# Editing a minibinder against YhcF

The target was YhcF, a GntR-family DNA-binding transcriptional regulator from Actinomycetes.

Target sequence, possibly a single domain: MRFVVDPARAEPLHEQIARQVRAAFEAGELRQGERLPPARELADALDVNMHTVLRGYQSLRDLGLVELRRGAGARIRTDARPVGVRLHELVDELRAEGARLGVSRADLARMVAGAEPPRP

Starting 69-residue minibinder: LRIRPSLRYDPDEGIYVLRVDIIDDSDPDRPRFIRIIAIYFPEEDGILLIVLTRDGNVVTYRSYFFPNQ

Predicted structure:
């Protein structure tokens, strides 16, 4: 799989990393039980702070996609479910677009619930 | 091209990392390397082999796990 980070984007680097792992799993490039790079080695290769990669991996753990174990690294869970990951991707994209356009989280929630969007 | 082998202990991960870098640093605006990593996992009694390739801002990752059989 490929990792690309862009410090110039509004999306925080740790979210960029997490998003790319989710996308790779949905596309079948990463499979259940497959390992992610050790956080230090990926951070060094990307020239980013190790805590950035760790936050990305922790976000993936909190979504139920990844398990983290000391001495075993990060791994795609054997019970990971692509449908749930796909929904989180769409929500992340919506929030990023809303931030770019200056749309509040409250207005985004109204749009998702079926309310008409505000005019720009 | 430069070839740089190393072996280190990572105390945060609790692993030994054997690494060989093949580095092309002729263009500082487009970093390029191939990085081959071997990690022994004592708890799983196996070796993880990793190939990381960087070209500019793109990092490619592949891994293979070999249990001790």
């Amino acid at each position: 799989m490929r990792f690309v980070v862009d410090p110039a984007r509004a999306e925080p680097l740790h979210e960029q990393i997490a998003r790319q792992v989710r996308a790779a799993f949905e596309a079948g490039e990463l499979r259940q039980g497959e390992r992610l790079p050790p956080a230090r080695e990926l951070a060094d290769a990307l020239d980013v702070n190790m805590h950035t990669v760790l936050r990305g991996y922790q976000s993936l753990r909190d979504l139920g996609l990844v398990e983290l174990r000391r001495g075993a690294g990060a791994r795609i869970r054997t019970d990971a479910r692509p449908v749930g990951v796909r929904l989180h991707e769409l929500v992340d994209e919506l929030r990023a677009e809303g931030a770019r356009l200056g749309v509040s989280r409250a207005d985004l929630a109204r749009m998702v619930a079926g309310a008409e969007p505000p005019r720009p | 091209l430069r070839i740089r082998p190393s072996l280190r202990y990572d105390p945060d991960e609790g692993i030994y990392v054997l690494r060989v870098d093949i580095i092309d640093d002729s263009d500082p605006d487009r970093p390029r390397f191939i990085r081959i990593i071997a990690i022994y996992f004592p708890e799983e009694d196996g070796i993880l082999l990793i190939v990381l390739t960087r070209d500019g801002n793109v990092v490619t990752y592949r891994s293979y796990f070999f249990p001790n059989q």

The site comprised the target's N-terminal strand (M1 to F3), a loop carrying R35 to P38, a helix from R40 to L46, and the region around G71. Binder V59 and Y61 paired their backbones with that strand, while binder R8, R19 and R35 formed salt bridges with the helix's acidic residues, E41 and D44.

All structures and binding outcomes here were computed, not measured. Each variant was made from the running best, initially the starting design.

## E13G and N57H

Together, E13G and N57H appeared detrimental to predicted binding. Binder E13, in a loop, had formed a backbone hydrogen bond with target G71. Glycine lost it, perhaps by loosening the loop, and binder F41 also left G71. Histidine, like the asparagine it replaced, only grazed target F3 to V5.

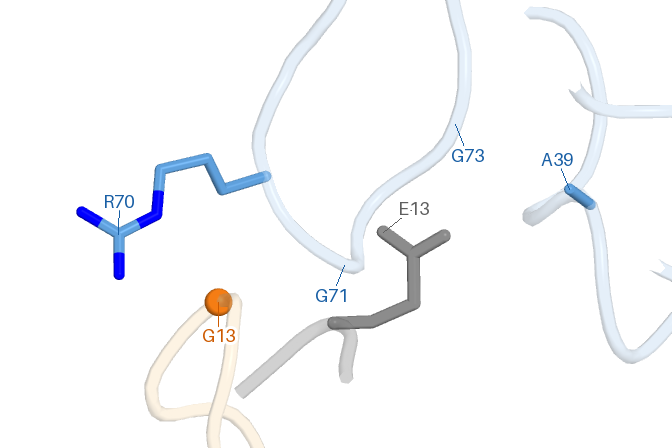
E13G near target R70 and G71, with the old side chain gray, the new one orange and target residues blue. Here and below, any dashes link polar atoms that lie close in one sampled model; the text follows the consensus of the predictions, so the two can differ.

## R35K and R54A

As far as modelled binding went, R35K with R54A was detrimental. Binder K35 preserved the salt bridge to target D44, but A54 lost arginine's hydrogen bond to the backbone of target A45. Salt bridges to target R40 and R69 also disappeared, so several losses may have contributed.

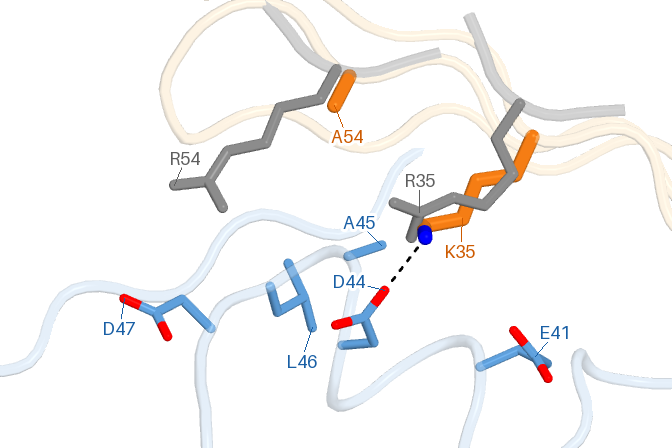
R35K and R54A beside target D44, A45 and L46.

## E13L and Y61R

My guess from the prediction was that E13L with Y61R greatly weakened binding. Binder Y61 had rested against target M1, F3, L36 and P37, a nonpolar patch likely to resist a charged arginine. The variant could not be placed reliably, however, and neither edit was tested alone.

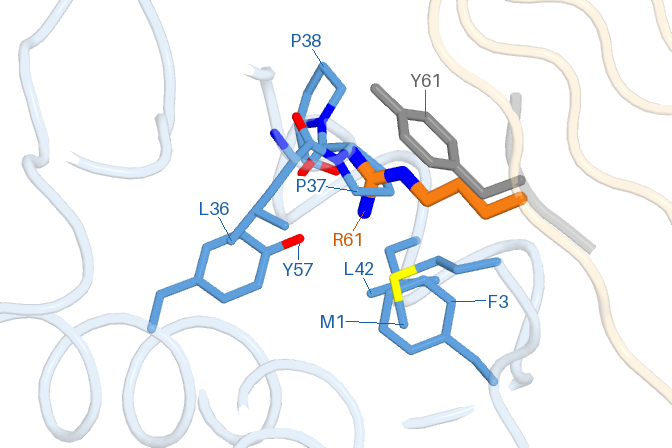
Y61R, laid onto the earlier design's pose, among target M1, F3, L36 and P37.

## I37L and R54K

I37L with R54K appeared inconsequential for computed binding and was not kept. Binder L37 still lay against target E41, and K54 still hydrogen-bonded to the backbone of target A45. Both replacements preserved the original chemistry, which probably explained the tolerance.

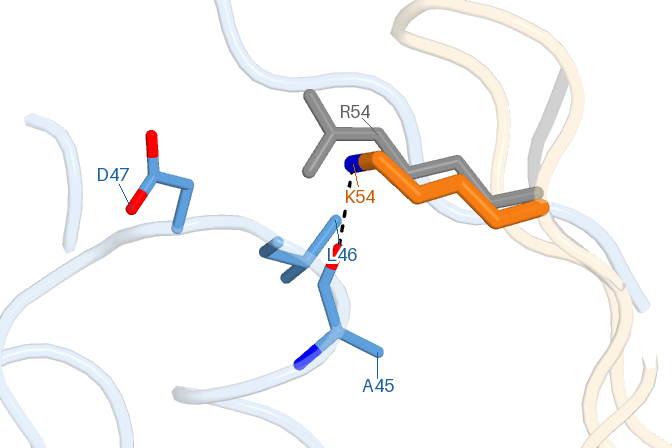
R54K beside target A45, L46 and D47.

## S63T

For predicted binding, S63T was neutral and was set aside. Serine and threonine alike only brushed target R35. Binder F41 and Y61 lost some contact with that target loop, at no evident cost.

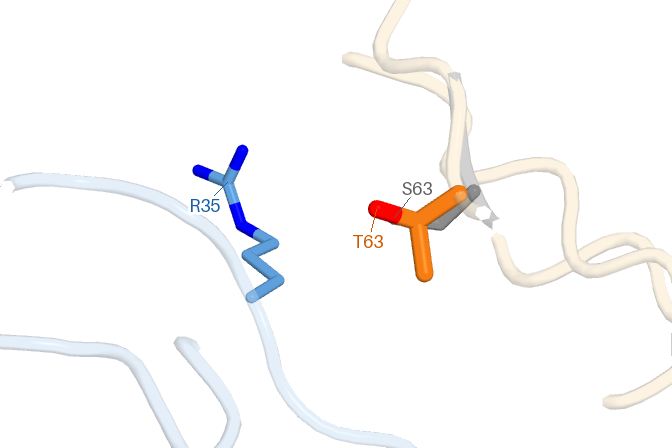
S63T near target R35.

## L7F and E43L

Judging from the model, L7F with E43L strengthened binding, and this variant became the running best. Binder position 7 had no stable target contact before or after, while L43 traded a salt bridge with target R69 for a glancing touch on target R35. Elsewhere, binder I37 and I39 gained packing against the target helix as some polar contacts disappeared. A snugger fit there may have helped, though neither edit could be credited alone.

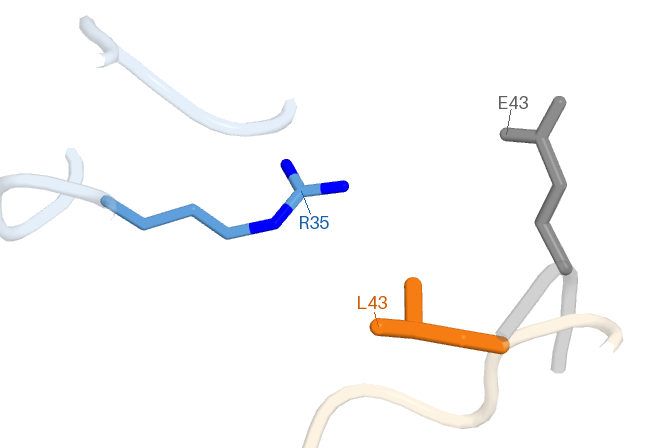
E43L near target R35, with the old binder laid onto the new pose.

## Y61M and S63T

Y61M with S63T appeared beneficial to predicted binding, and both were carried forward. Binder M61 gave up tyrosine's hydrogen bonds to target E34 and R35, but kept the backbone pairing with target M1 and the packing against target M1, F3 and P37. Binder position 63 still hardly reached the target. Since S63T had been neutral in the starting design, the flexible, nonpolar methionine seemed the likelier contributor.

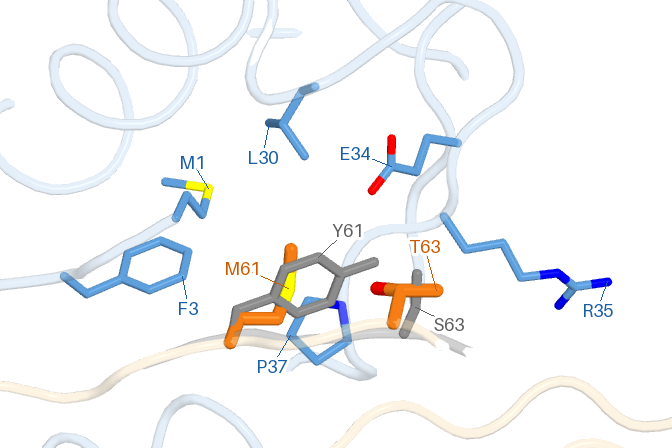
Y61M and S63T near target M1, F3, E34 and P37.

## I50R and R54H

As for computed binding, I50R with R54H was highly detrimental. No dependable binding arrangement emerged. Binder I50 had packed against target R35 and P37, so arginine may have brought bulk and like charge into a close fit. Histidine may also have fallen short of binder R54's hydrogen bonds to the backbone of target A45 and L46.

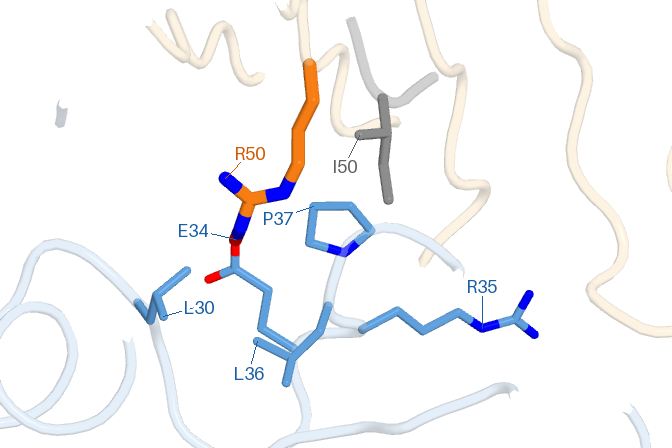
I50R beside target E34, R35 and P37.

## E13N and L43E

My reading of the prediction was that E13N with L43E weakened binding sharply. Binder N13 still touched target G71 but lost the hydrogen bond, and restoring E43 did not restore its salt bridge to target R69. The binder shifted, gaining salt bridges to target R35 and R75 while losing contacts with target D44, apparently a poor exchange.

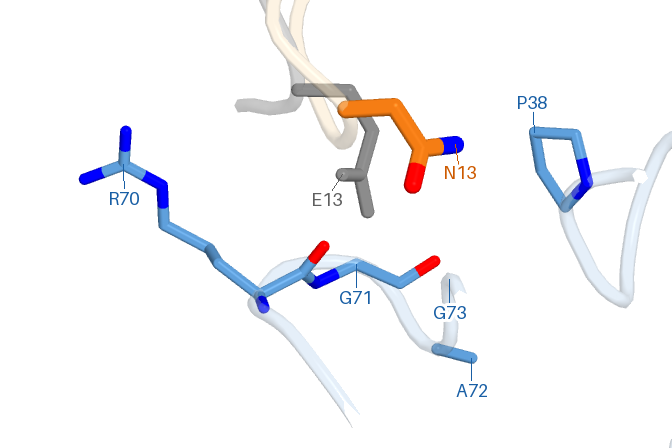
E13N near target R70, G71 and A72.

## R35N and R54H

R35N with R54H appeared strongly detrimental to modelled binding. Short, neutral binder N35 lost both the salt bridge and the hydrogen bond to target D44. Binder H54 reached the backbone of target A45 but no longer that of L46. Long, positive side chains probably suited this spot because a helix's C-terminal end exposes carbonyl oxygens, here beside an acidic residue.

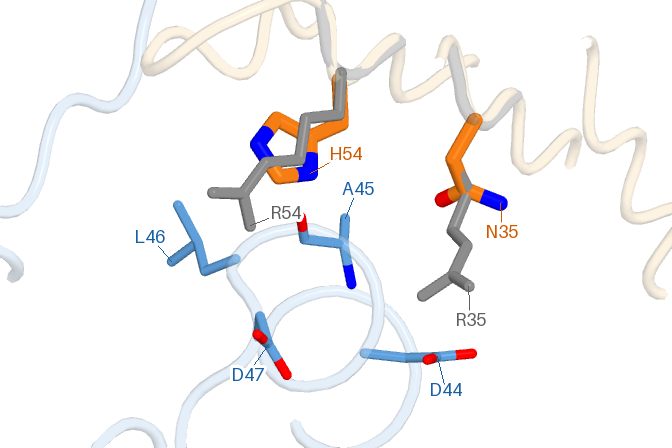
R35N and R54H beside target D44, A45 and L46.

## M61P

As far as predicted binding went, M61P was detrimental. Proline still contacted target M1 and F3 but, lacking an amide hydrogen, lost the backbone hydrogen bond to M1. Binder positions 50 and 61 also lost their packing against target P37. Both losses plausibly mattered.

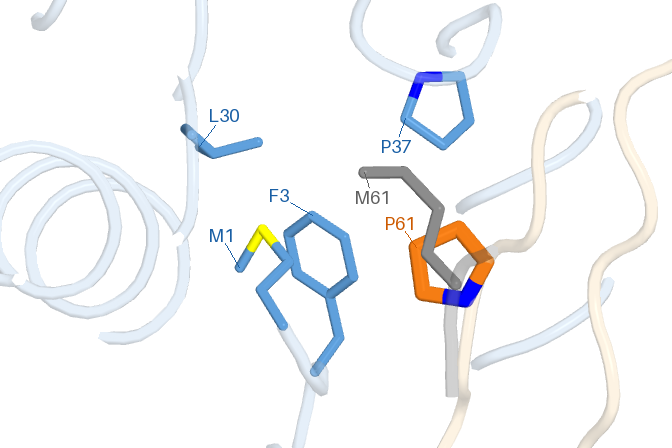
M61P among target M1, F3, L30 and P37.

## I23T

My guess from the model was that I23T left binding unchanged, and it was dropped. Neither side chain at this binder strand position made lasting contact with the target.

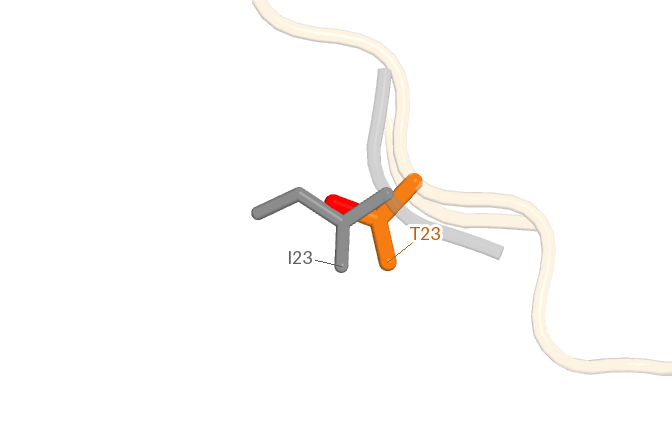
I23T, with no target residue close enough to draw.

## R19N

R19N appeared inconsequential for predicted binding and was not adopted. Asparagine gave up a salt bridge to target D44, while binder I37 regained packing against target E41. The bridge may have been dispensable because binder R35 also engaged D44.

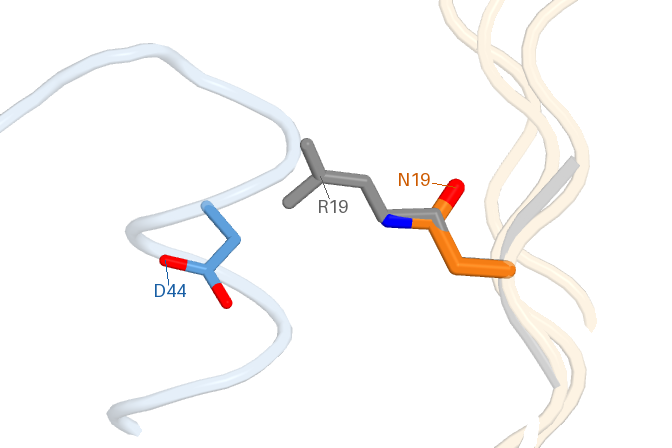
R19N near target D44.

## E13W and V59W

In terms of expected binding, E13W with V59W was severely detrimental. Binder V59 had paired with the backbone of target F3 and nestled against target A45 and L46, where tryptophan may have been too large. With no trustworthy placement of the variant, disruption between binder position 13 and target G71 remained possible too.

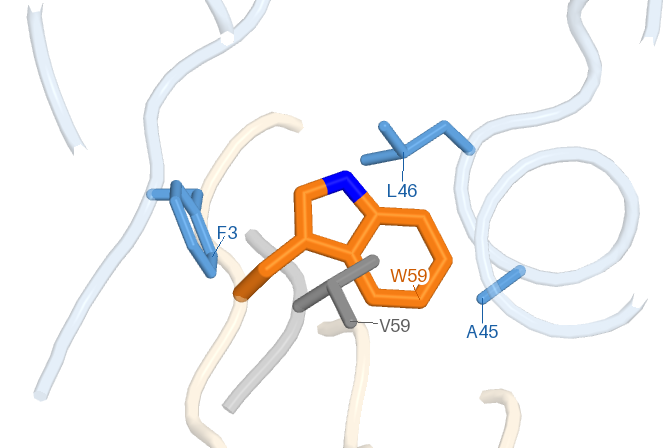
V59W beside target F3, A45 and L46.

## L48M

Going by the prediction, L48M left binding unchanged, so leucine stayed. Both lay against target R35, suggesting that either medium-sized nonpolar side chain could serve.

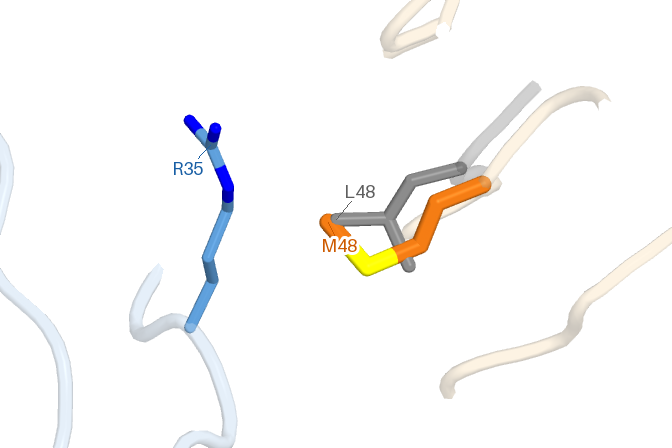
L48M beside target R35.

## D12N and I39Q

D12N with I39Q appeared to make little difference to computed binding, and neither was retained. Binder position 12 stayed at the fringe of the interface. Binder Q39 kept isoleucine's contact with target E41 but lost that with P38, seemingly an affordable loss.

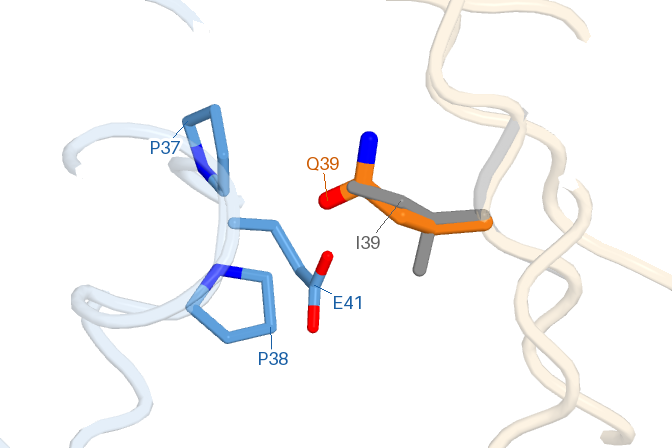
I39Q near target P37, P38 and E41.

## A38F

As far as modelled binding went, A38F was beneficial and joined the running best. Neither residue contacted the target consistently, and binder I50 lost its packing against target R35, so the contacts did not explain the gain. Phenylalanine may have stabilized the strand carrying binder I37 and I39.

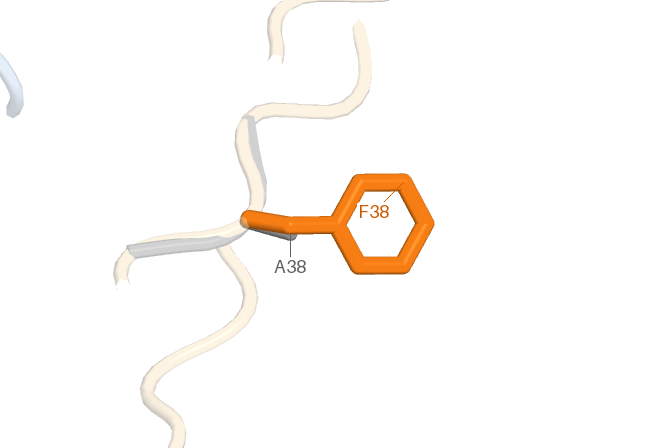
A38F, with no target residue close enough to draw.

## The design with L7F, A38F, E43L, Y61M and S63T

The overall best design was predicted to bind far better than the start, with a confidently modelled interface.

Final sequence: LRIRPSFRYDPDEGIYVLRVDIIDDSDPDRPRFIRIIFIYFPLEDGILLIVLTRDGNVVTMRTYFFPNQ

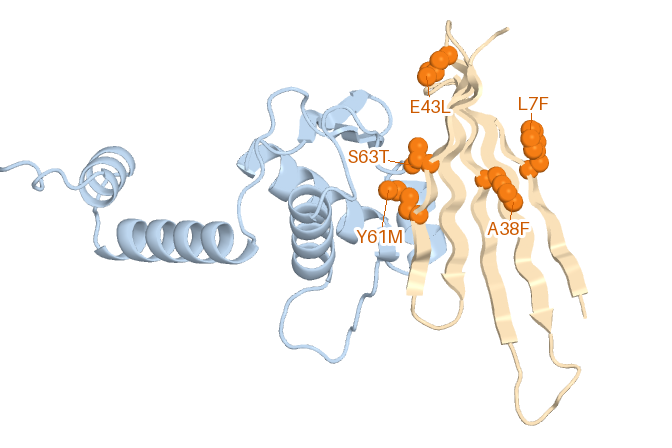
The final complex, with the target pale blue, the binder pale orange and side chains that differ from the start as orange spheres.

## What this target wants from a binder

The predictions favored a binder strand paired with target M1 and F3, with compact valine at binder position 59 and a nonpolar side chain such as methionine at 61. At the end of the target helix, they favored long, positive side chains at binder positions 35 and 54; lysine was tolerated at 54, and the charge at 19 was dispensable. Mostly nonpolar residues at binder positions 37, 39, 41, 48, 50 and 52 covered the helix and the preceding loop. Away from the interface, they favored phenylalanine at binder position 38, as well as F7 combined with the peripheral L43.

Proline at binder position 61 was disfavored. On the less certain evidence of paired edits, so were arginine at 50 or 61, tryptophan at 59, shorter neutral residues at 35 or 54, and replacement of binder E13, which hydrogen-bonded to target G71.